# Nanobody mutations against a bacterial iron-only hydrogenase system regulator

The site on this bacterial iron-only hydrogenase system regulator posed a mixed chemical problem. Charged side chains, methionines and polar backbone lay close together, so a binder had to cover greasy surface while replacing the hydrogen bonds that water would otherwise supply. Every structure and binding effect described here was predicted by computation, and none was measured.

Target sequence (possibly one domain of the protein): MATTIAVIGIIVEDMSSTPKLNAILHEHRTKIVGRMGLPYRQRGVHVISIVIDAPTEEISALTDRVSELPGVHAKTAYSNVVTDG

Starting nanobody: QVQLQESGGGLVQAGSSLRLACAATGSVSSIYAMGWYRQAPGKQRGMVAIIEIGGRTYYADSVKGRFTISRDNAKNTVYLQMNSLKPEDTATYYCHAEKPTVEGYNQWFDFYWGQGTQVTVSS

A model of the two together, with the target as the first chain:
């Protein structure tokens, strides 16, 4: 199945969502190439950036699922890099 | 793994003080920051105060000047002195710890939470 490379940006305003967020990301761990997390204390949020290599449908579903968590916002930037999986 | 144990919550009248304590046990080496978040029913869990290993502190605007965070590094314990309490401070207070992890291309923080202690401020 074809895959693509994308970057998912995640902003966490409600830190009660962090256990479920981490569990969701763990389910996709074999597709996640790398991640960075930064607490931005001046604004009281946590910022997470994820590089993922997966089918587009999986990336979109992950983005939607993360965004459904209370106080969690996610946006995805897709690249033009396509792989055969 | 890190375990966090809170103490010091309770019911008090407005204008009173409380002191919360949180002791960390387990894999406590490399804890970078500890502190407190709070959550009232129907609201987000938000930062109250954080102290980093180097002593730098951060406070939510709503508690600046009333709350003071401190840390005893030898005991891996943080304290929150809460003065001039208001009914708006009513919430469950959760002890929080952060450990940085760097593995290959990955850099993140693992978050640890206590079970929470209730603070109720009546008018």
């Amino acid at each position: 199945m074809a895959t693509t490379i994308a970057v998912i940006g995640i902003i966490v305003e409600d830190m009660s969502s962090t256990p479920k967020l981490n569990a969701i990301l763990h389910e996709h761990r074999t597709k996640i190439v790398g991640r960075m997390g930064l607490p931005y204390r001046q604004r009281g949020v946590h910022v997470i950036s994820i590089v993922i290599d997966a089918p587009t449908e999986e990336i979109s579903a992950l983005t939607d699922r993360v965004s459904e968590l209370p106080g969690v916002h996610a946006k995805t930037a897709y690249s033009n890099v396509v792989t055969d999986g | 793994q890190v375990q966090l144990q809170e103490s010091g919550g309770g019911l008090v009248q407005a204008g009173s003080s409380l002191r919360l304590a949180c002791a960390a046990t387990g894999s406590v080496s490399s804890i970078y920051a500890m502190g407190w978040y709070r959550q009232a029913p129907g609201k987000q869990r938000g930062m109250v105060a954080i102290i980093e290993i180097g002593g730098r502190t951060y406070y939510a605007d709503s508690v600046k000047g009333r709350f003071t965070i401190s840390r005893d590094n030898a005991k891996n314990t943080v304290y929150l002195q809460m003065n001039s309490l208001k009914p708006e401070d009513t919430a469950t207070y959760y002890c929080h710890a952060e450990k940085p992890t760097v593995e290959g291309y990955n850099q993140w923080f693992d978050f640890y939470w206590g079970q929470g202690t209730q603070v109720t401020v009546s008018s």

Residues are numbered sequentially along each chain, without an antibody numbering scheme. Each candidate was built on the template, meaning the best design so far, and compared with it.

## A33I

The binder's Ala33, in CDR1, only grazed the target's Arg41. With isoleucine there, the candidate scored far below the template. No reliable pose emerged, so any explanation is an inference, but a branched side chain may have crowded the binder residues around the arginine.

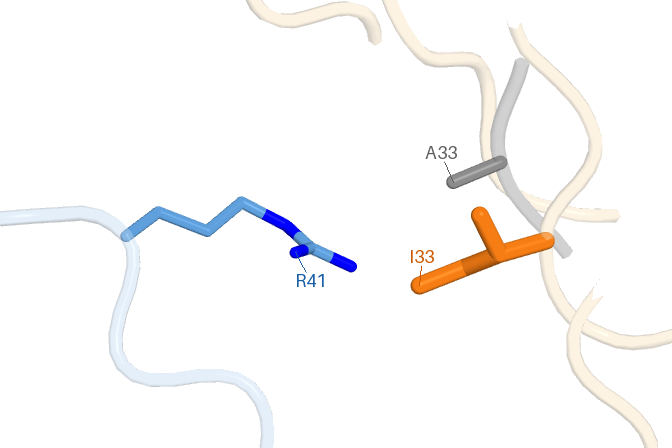
A33I beside target Arg41, with the old side chain gray, the new one orange and target residues blue. Here and below, any dashes link polar atoms that lie close in one sampled model; a bond that most other predictions lack is treated as absent in the text.

## Y32M + E52K + Y105E

Binder Tyr32 (CDR1) brushed target Arg41, Glu52 (CDR2) formed a salt bridge with it, and Tyr105 (CDR3) lay lightly against the target's Val33 to Arg35. Predicted affinity fell sharply, and the binder could not be placed with confidence. Lysine facing arginine would turn attraction into repulsion, although that mutation was not tested alone.

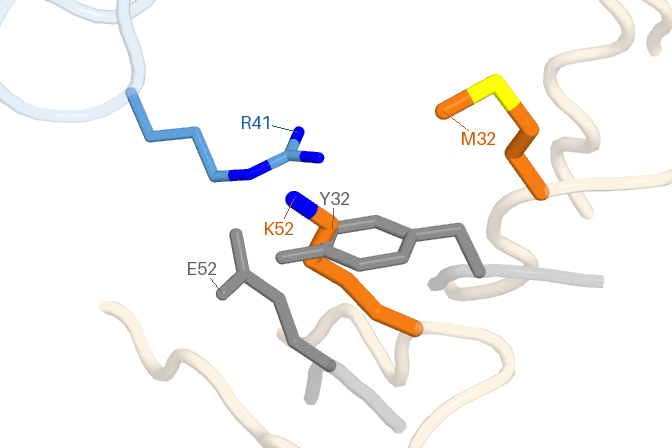
E52K and Y32M with target Arg41.

## W108S

Trp108 in the binder's CDR3 rested against target Arg35. Serine was predicted to be harmless, without any clear gain, and the template was kept. The serine hydrogen-bonded to Arg35, suggesting that a polar contact could stand in for the large ring.

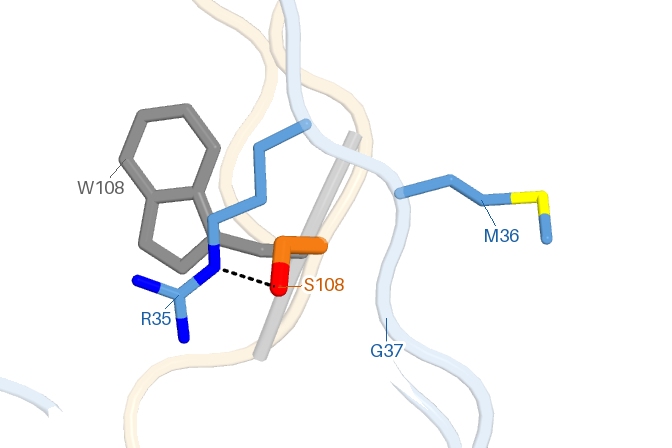
W108S with target Arg35, Met36 and Gly37.

## A33W + Y58S + H96L

On the binder, Ala33 skimmed target Arg41, Tyr58 (CDR2) packed against it, and His96 (CDR3) just reached target Met15. The combination was predicted to destabilize the complex severely and gave no dependable pose. Added bulk at 33 and the missing ring at 58 were both plausible causes.

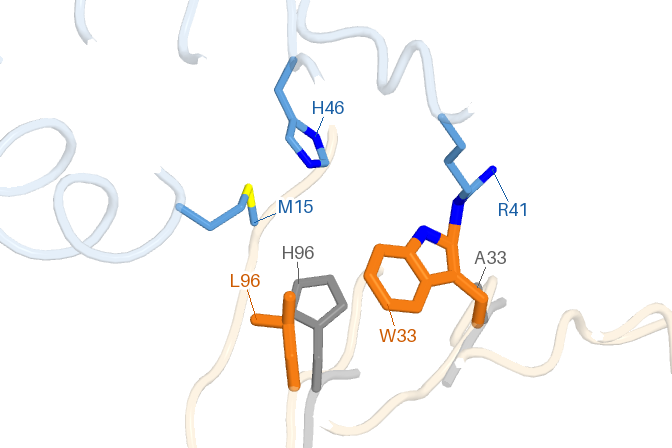
A33W and H96L with target Met15, Arg41 and His46.

## A33E

This mutation put an acid in place of binder Ala33, at the edge of target Arg41. The candidate scored far below the template, with its placement unresolved. Complementary charge was apparently not enough: like isoleucine, glutamate may have needed more room than the position offered.

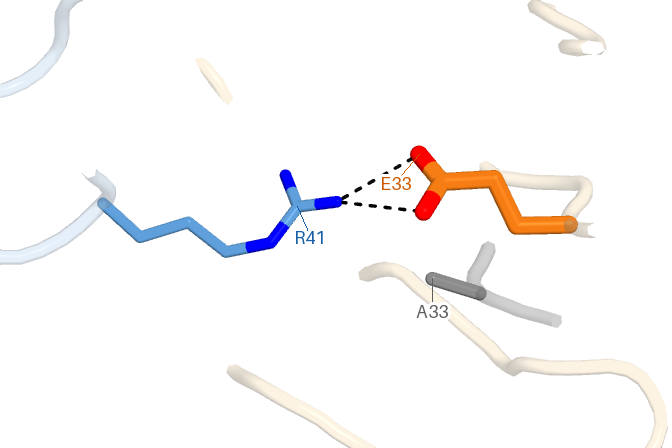
A33E with target Arg41.

## R56Y

The binder's Arg56, in CDR2, had no persistent target contact. Tyrosine left predicted affinity essentially unchanged and was not retained. It made no lasting contact either, consistent with a peripheral position.

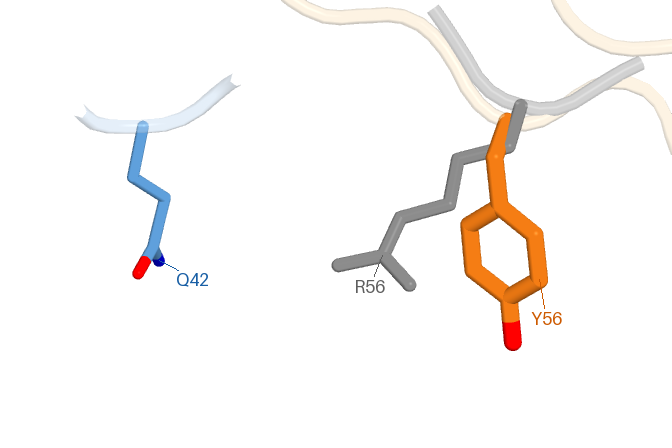
R56Y with target Gln42.

## I50P

Binder Ile50, in CDR2, packed against target Arg41. With proline, the modelled interface improved, and this candidate became the template. Pro50 still met Arg41, while the binder's framework Met47 gained packing on target Arg41 and Gly44, and its Phe111 lost contact with target Thr18. The compact ring may have let the target settle closer to the framework.

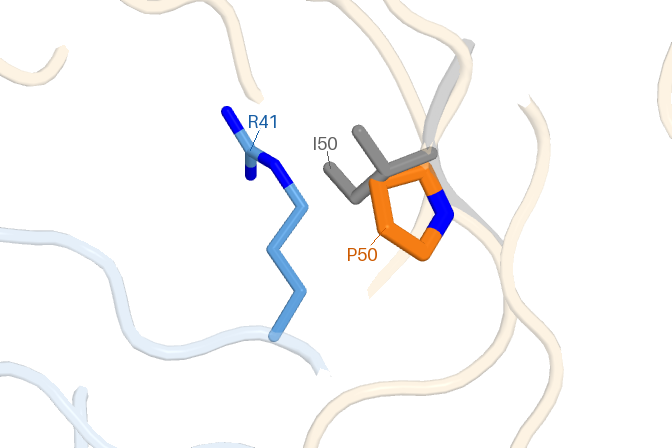
I50P with target Arg41.

## N106P

Asn106 in the binder's CDR3 hydrogen-bonded to the backbone of target Arg35. Proline was predicted to be harmful. It held no steady contact, and neighbouring Gln107 lost its backbone bond to Arg35, though binder Glu98 gained a hydrogen bond to target His46. Proline cannot donate hydrogen bonds and restricts the chain, which probably disturbed pairing with the target strand.

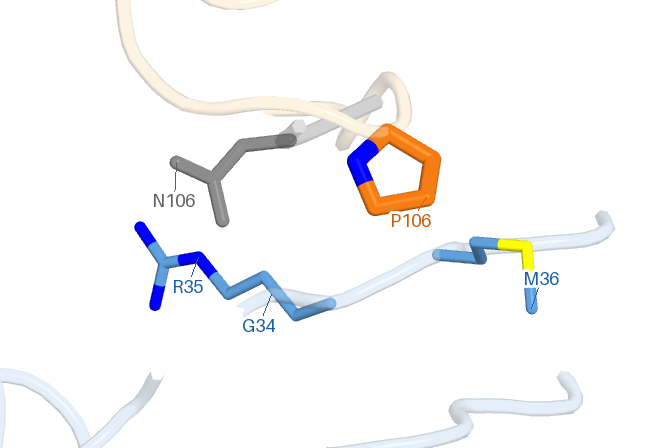
N106P with target Gly34, Arg35 and Met36.

## Y58P

The ring of binder Tyr58 lay against target Arg41. Replacing it with proline lowered predicted affinity steeply and left no trustworthy pose. Aromatic rings suit arginine's flat, charged end, so losing that partner may have mattered, as may strain in the binder's backbone.

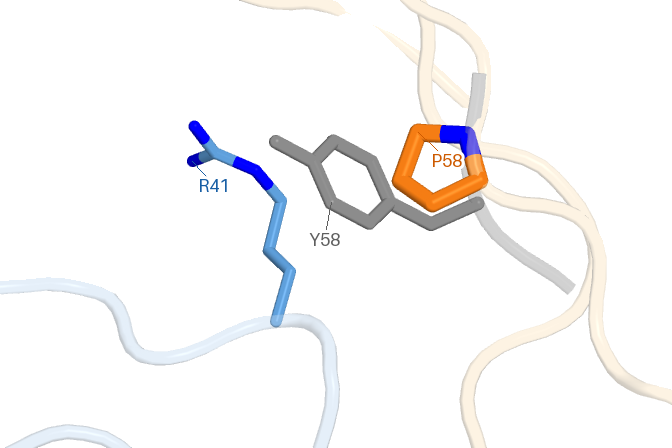
Y58P with target Arg41.

## P50Q + Y58L + F109S

Binder Pro50 and Tyr58 both packed on target Arg41, while Phe109 (CDR3) covered target Pro39. The candidate scored below the template, and its pose was uncertain. Three packing residues had changed at once, so their effects could not be separated.

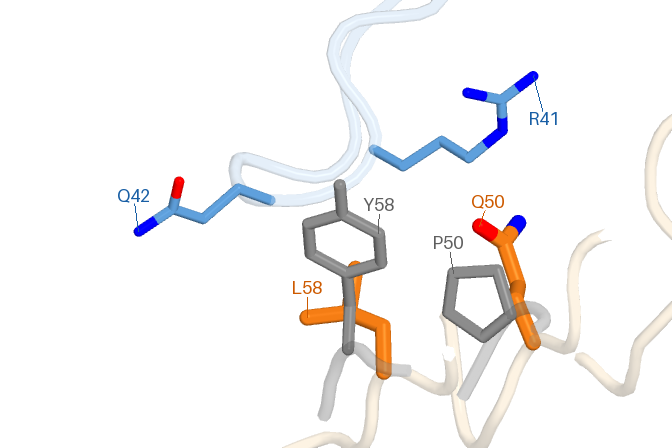
Y58L and P50Q with target Arg41 and Gln42.

## A33Y + P50F + F109L

Here the binder's Ala33 was marginally in touch with target Arg41, Pro50 packed on it, and Phe109 sat on target Pro39. The modelled interface deteriorated greatly, with no credible arrangement of the chains. Two new aromatic rings may have overfilled the space near Arg41; the leucine's share was unknown.

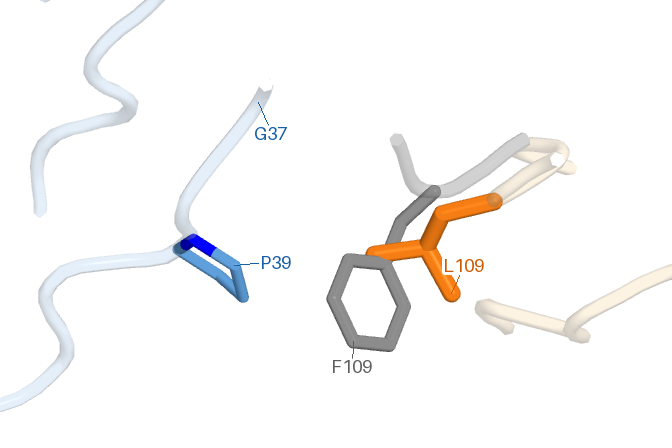
F109L, laid onto the earlier design's pose, with target Gly37 and Pro39.

## Y58S + Y105H + F111Y

Binder Tyr58 lay on target Arg41, Tyr105 grazed the target's Val33 to Arg35, and Phe111 (CDR3) packed on target Met15 and His46. Together the mutations were predicted to be very harmful, and no pose was well supported. Losing Tyr58 again was a possible cause, but the CDR3 changes could also have contributed.

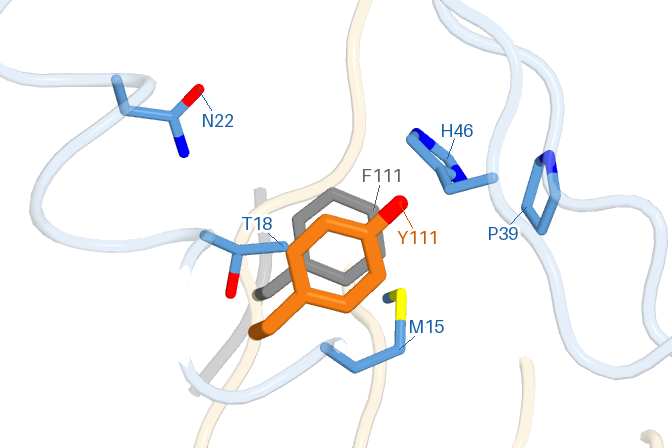
F111Y with target Met15, Thr18, Asn22, Pro39 and His46.

## Q107I

The binder's Gln107 paired backbone to backbone with target Arg35 and Gly37. The isoleucine candidate scored level with the template and was set aside. The pairing survived, and binder Gln44 picked up packing on target Glu13. Position 107 seemed to work mainly through its backbone.

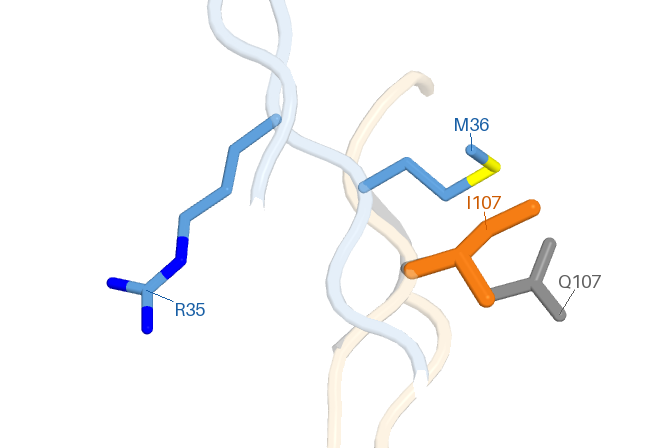
Q107I with target Arg35 and Met36.

## F111H

Binder Phe111 sat against target Met15 and His46. Histidine was predicted to stabilize the complex and was carried into the template. His111 kept those contacts and reached target Thr18, while binder Glu98 gained a hydrogen bond to His46. A smaller, polar ring may have suited this partly polar patch while remaining flat enough to pack.

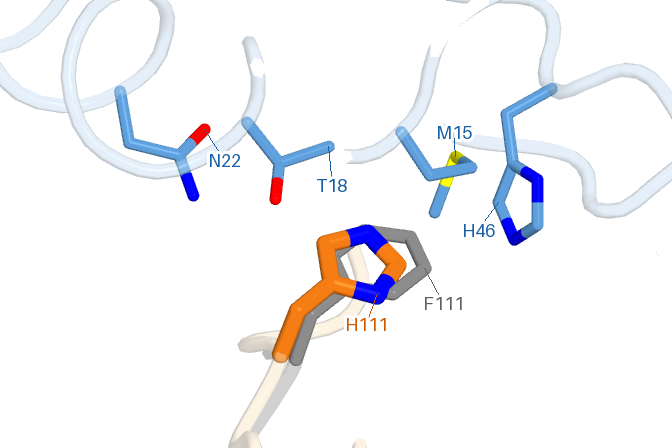
F111H with target Met15, Thr18, Asn22 and His46.

## Y58G

Glycine removed the whole side chain of binder Tyr58, which had packed on target Arg41. Predicted affinity dropped heavily, and no convincing pose remained. With the proline result, this pointed to a need for the tyrosine ring, although glycine could also have loosened the backbone.

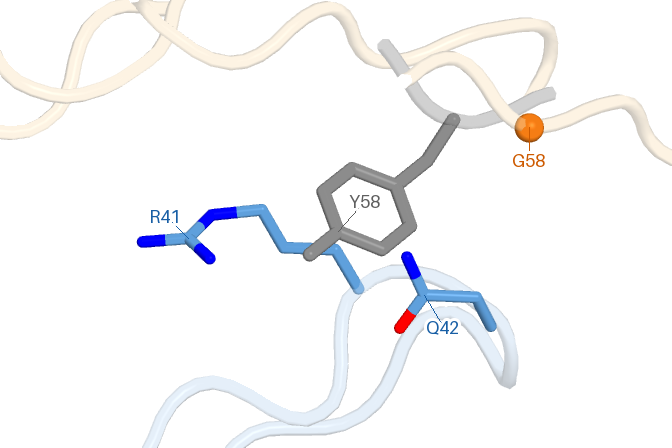
Y58G with target Arg41 and Gln42.

## Y58K + N106L + H111N

In the template, binder Tyr58 packed on target Arg41, Asn106 bonded to the backbone of target Arg35, and His111 touched target Met15, Thr18 and His46. This candidate scored far lower and could not be positioned reliably. It gave up two rings and a hydrogen-bonding side chain and put positive charge near Arg41, any of which might have hurt.

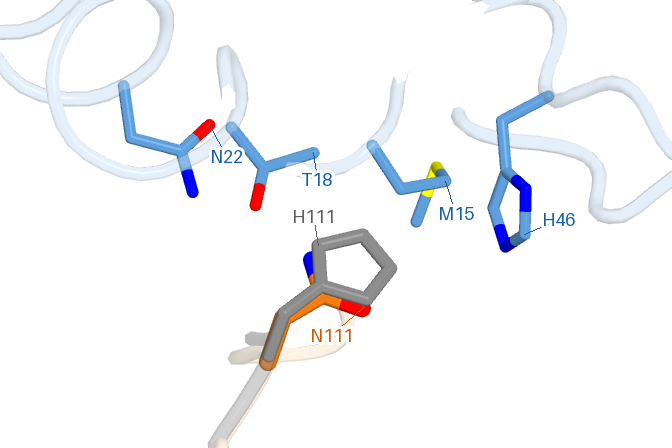
H111N, laid onto the earlier design's pose, with target Met15, Thr18, Asn22 and His46.

## R56K + V102I + N106Q

Binder Arg56 now brushed target Gln42, Val102 (CDR3) had no steady contact, and Asn106 bonded to the backbone of target Arg35. Predicted affinity rose greatly, and all three mutations were kept.

Gln106 hydrogen-bonded to the backbone of target Ile32 and packed on Ile32, Gly34 and Arg35. Lys56 and Ile102 made no lasting contacts, and binder His111 lost its packing on target Met15. Glutamine's longer reach offered a plausible explanation, but no candidate isolated it.

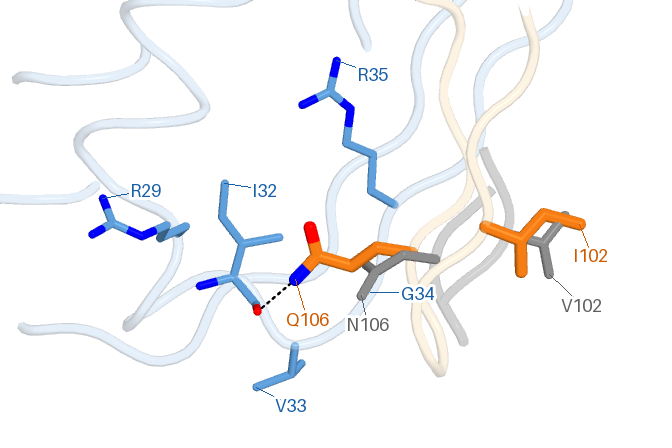
N106Q and V102I with target Arg29, Ile32, Val33, Gly34 and Arg35.

## The resulting design

The best design carried I50P + R56K + V102I + N106Q + F111H. It scored far above the starting nanobody, and its interface was predicted with confidence.

Final sequence: QVQLQESGGGLVQAGSSLRLACAATGSVSSIYAMGWYRQAPGKQRGMVAPIEIGGKTYYADSVKGRFTISRDNAKNTVYLQMNSLKPEDTATYYCHAEKPTIEGYQQWFDHYWGQGTQVTVSS

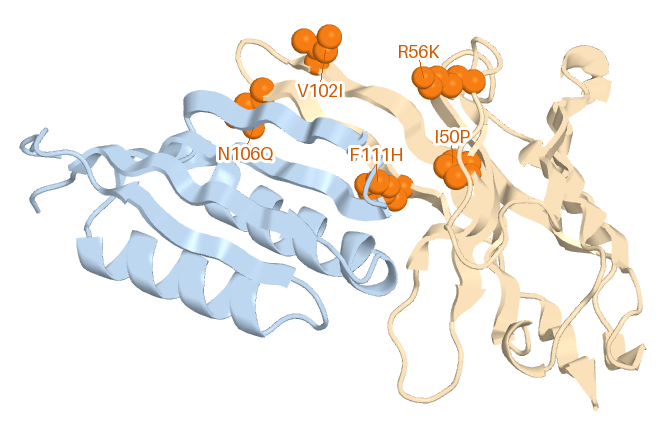
The whole final complex, with the target pale blue, the binder pale orange and side chains that differ from the start as orange spheres.

## What the predictions favor

At target Arg41, the predictions favored a snug surround of binder residues: acidic Glu52 and Glu98 for salt bridges, aromatic Tyr58, and Pro50 and Met47 for packing. Position 33 was best left as alanine.

Along the target's Ile32 to Gly37, they favored backbone pairing through binder positions 105 and 107, with a long hydrogen-bonding side chain, glutamine, at 106. The side chains at 107 and 108 tolerated the substitutions tried, and Phe109 covered target Gly37 and Pro39.

Target Met15 was held by the binder's framework Tyr37, Arg45 and Trp113, none of which was varied. Nearby, beside target Thr18, histidine was preferred to phenylalanine at binder position 111.

The predictions argued against enlarging binder Ala33, replacing Tyr58 or putting proline at 106. Positive charge facing target Arg41 also looked worth avoiding, though that evidence came only from combined mutations.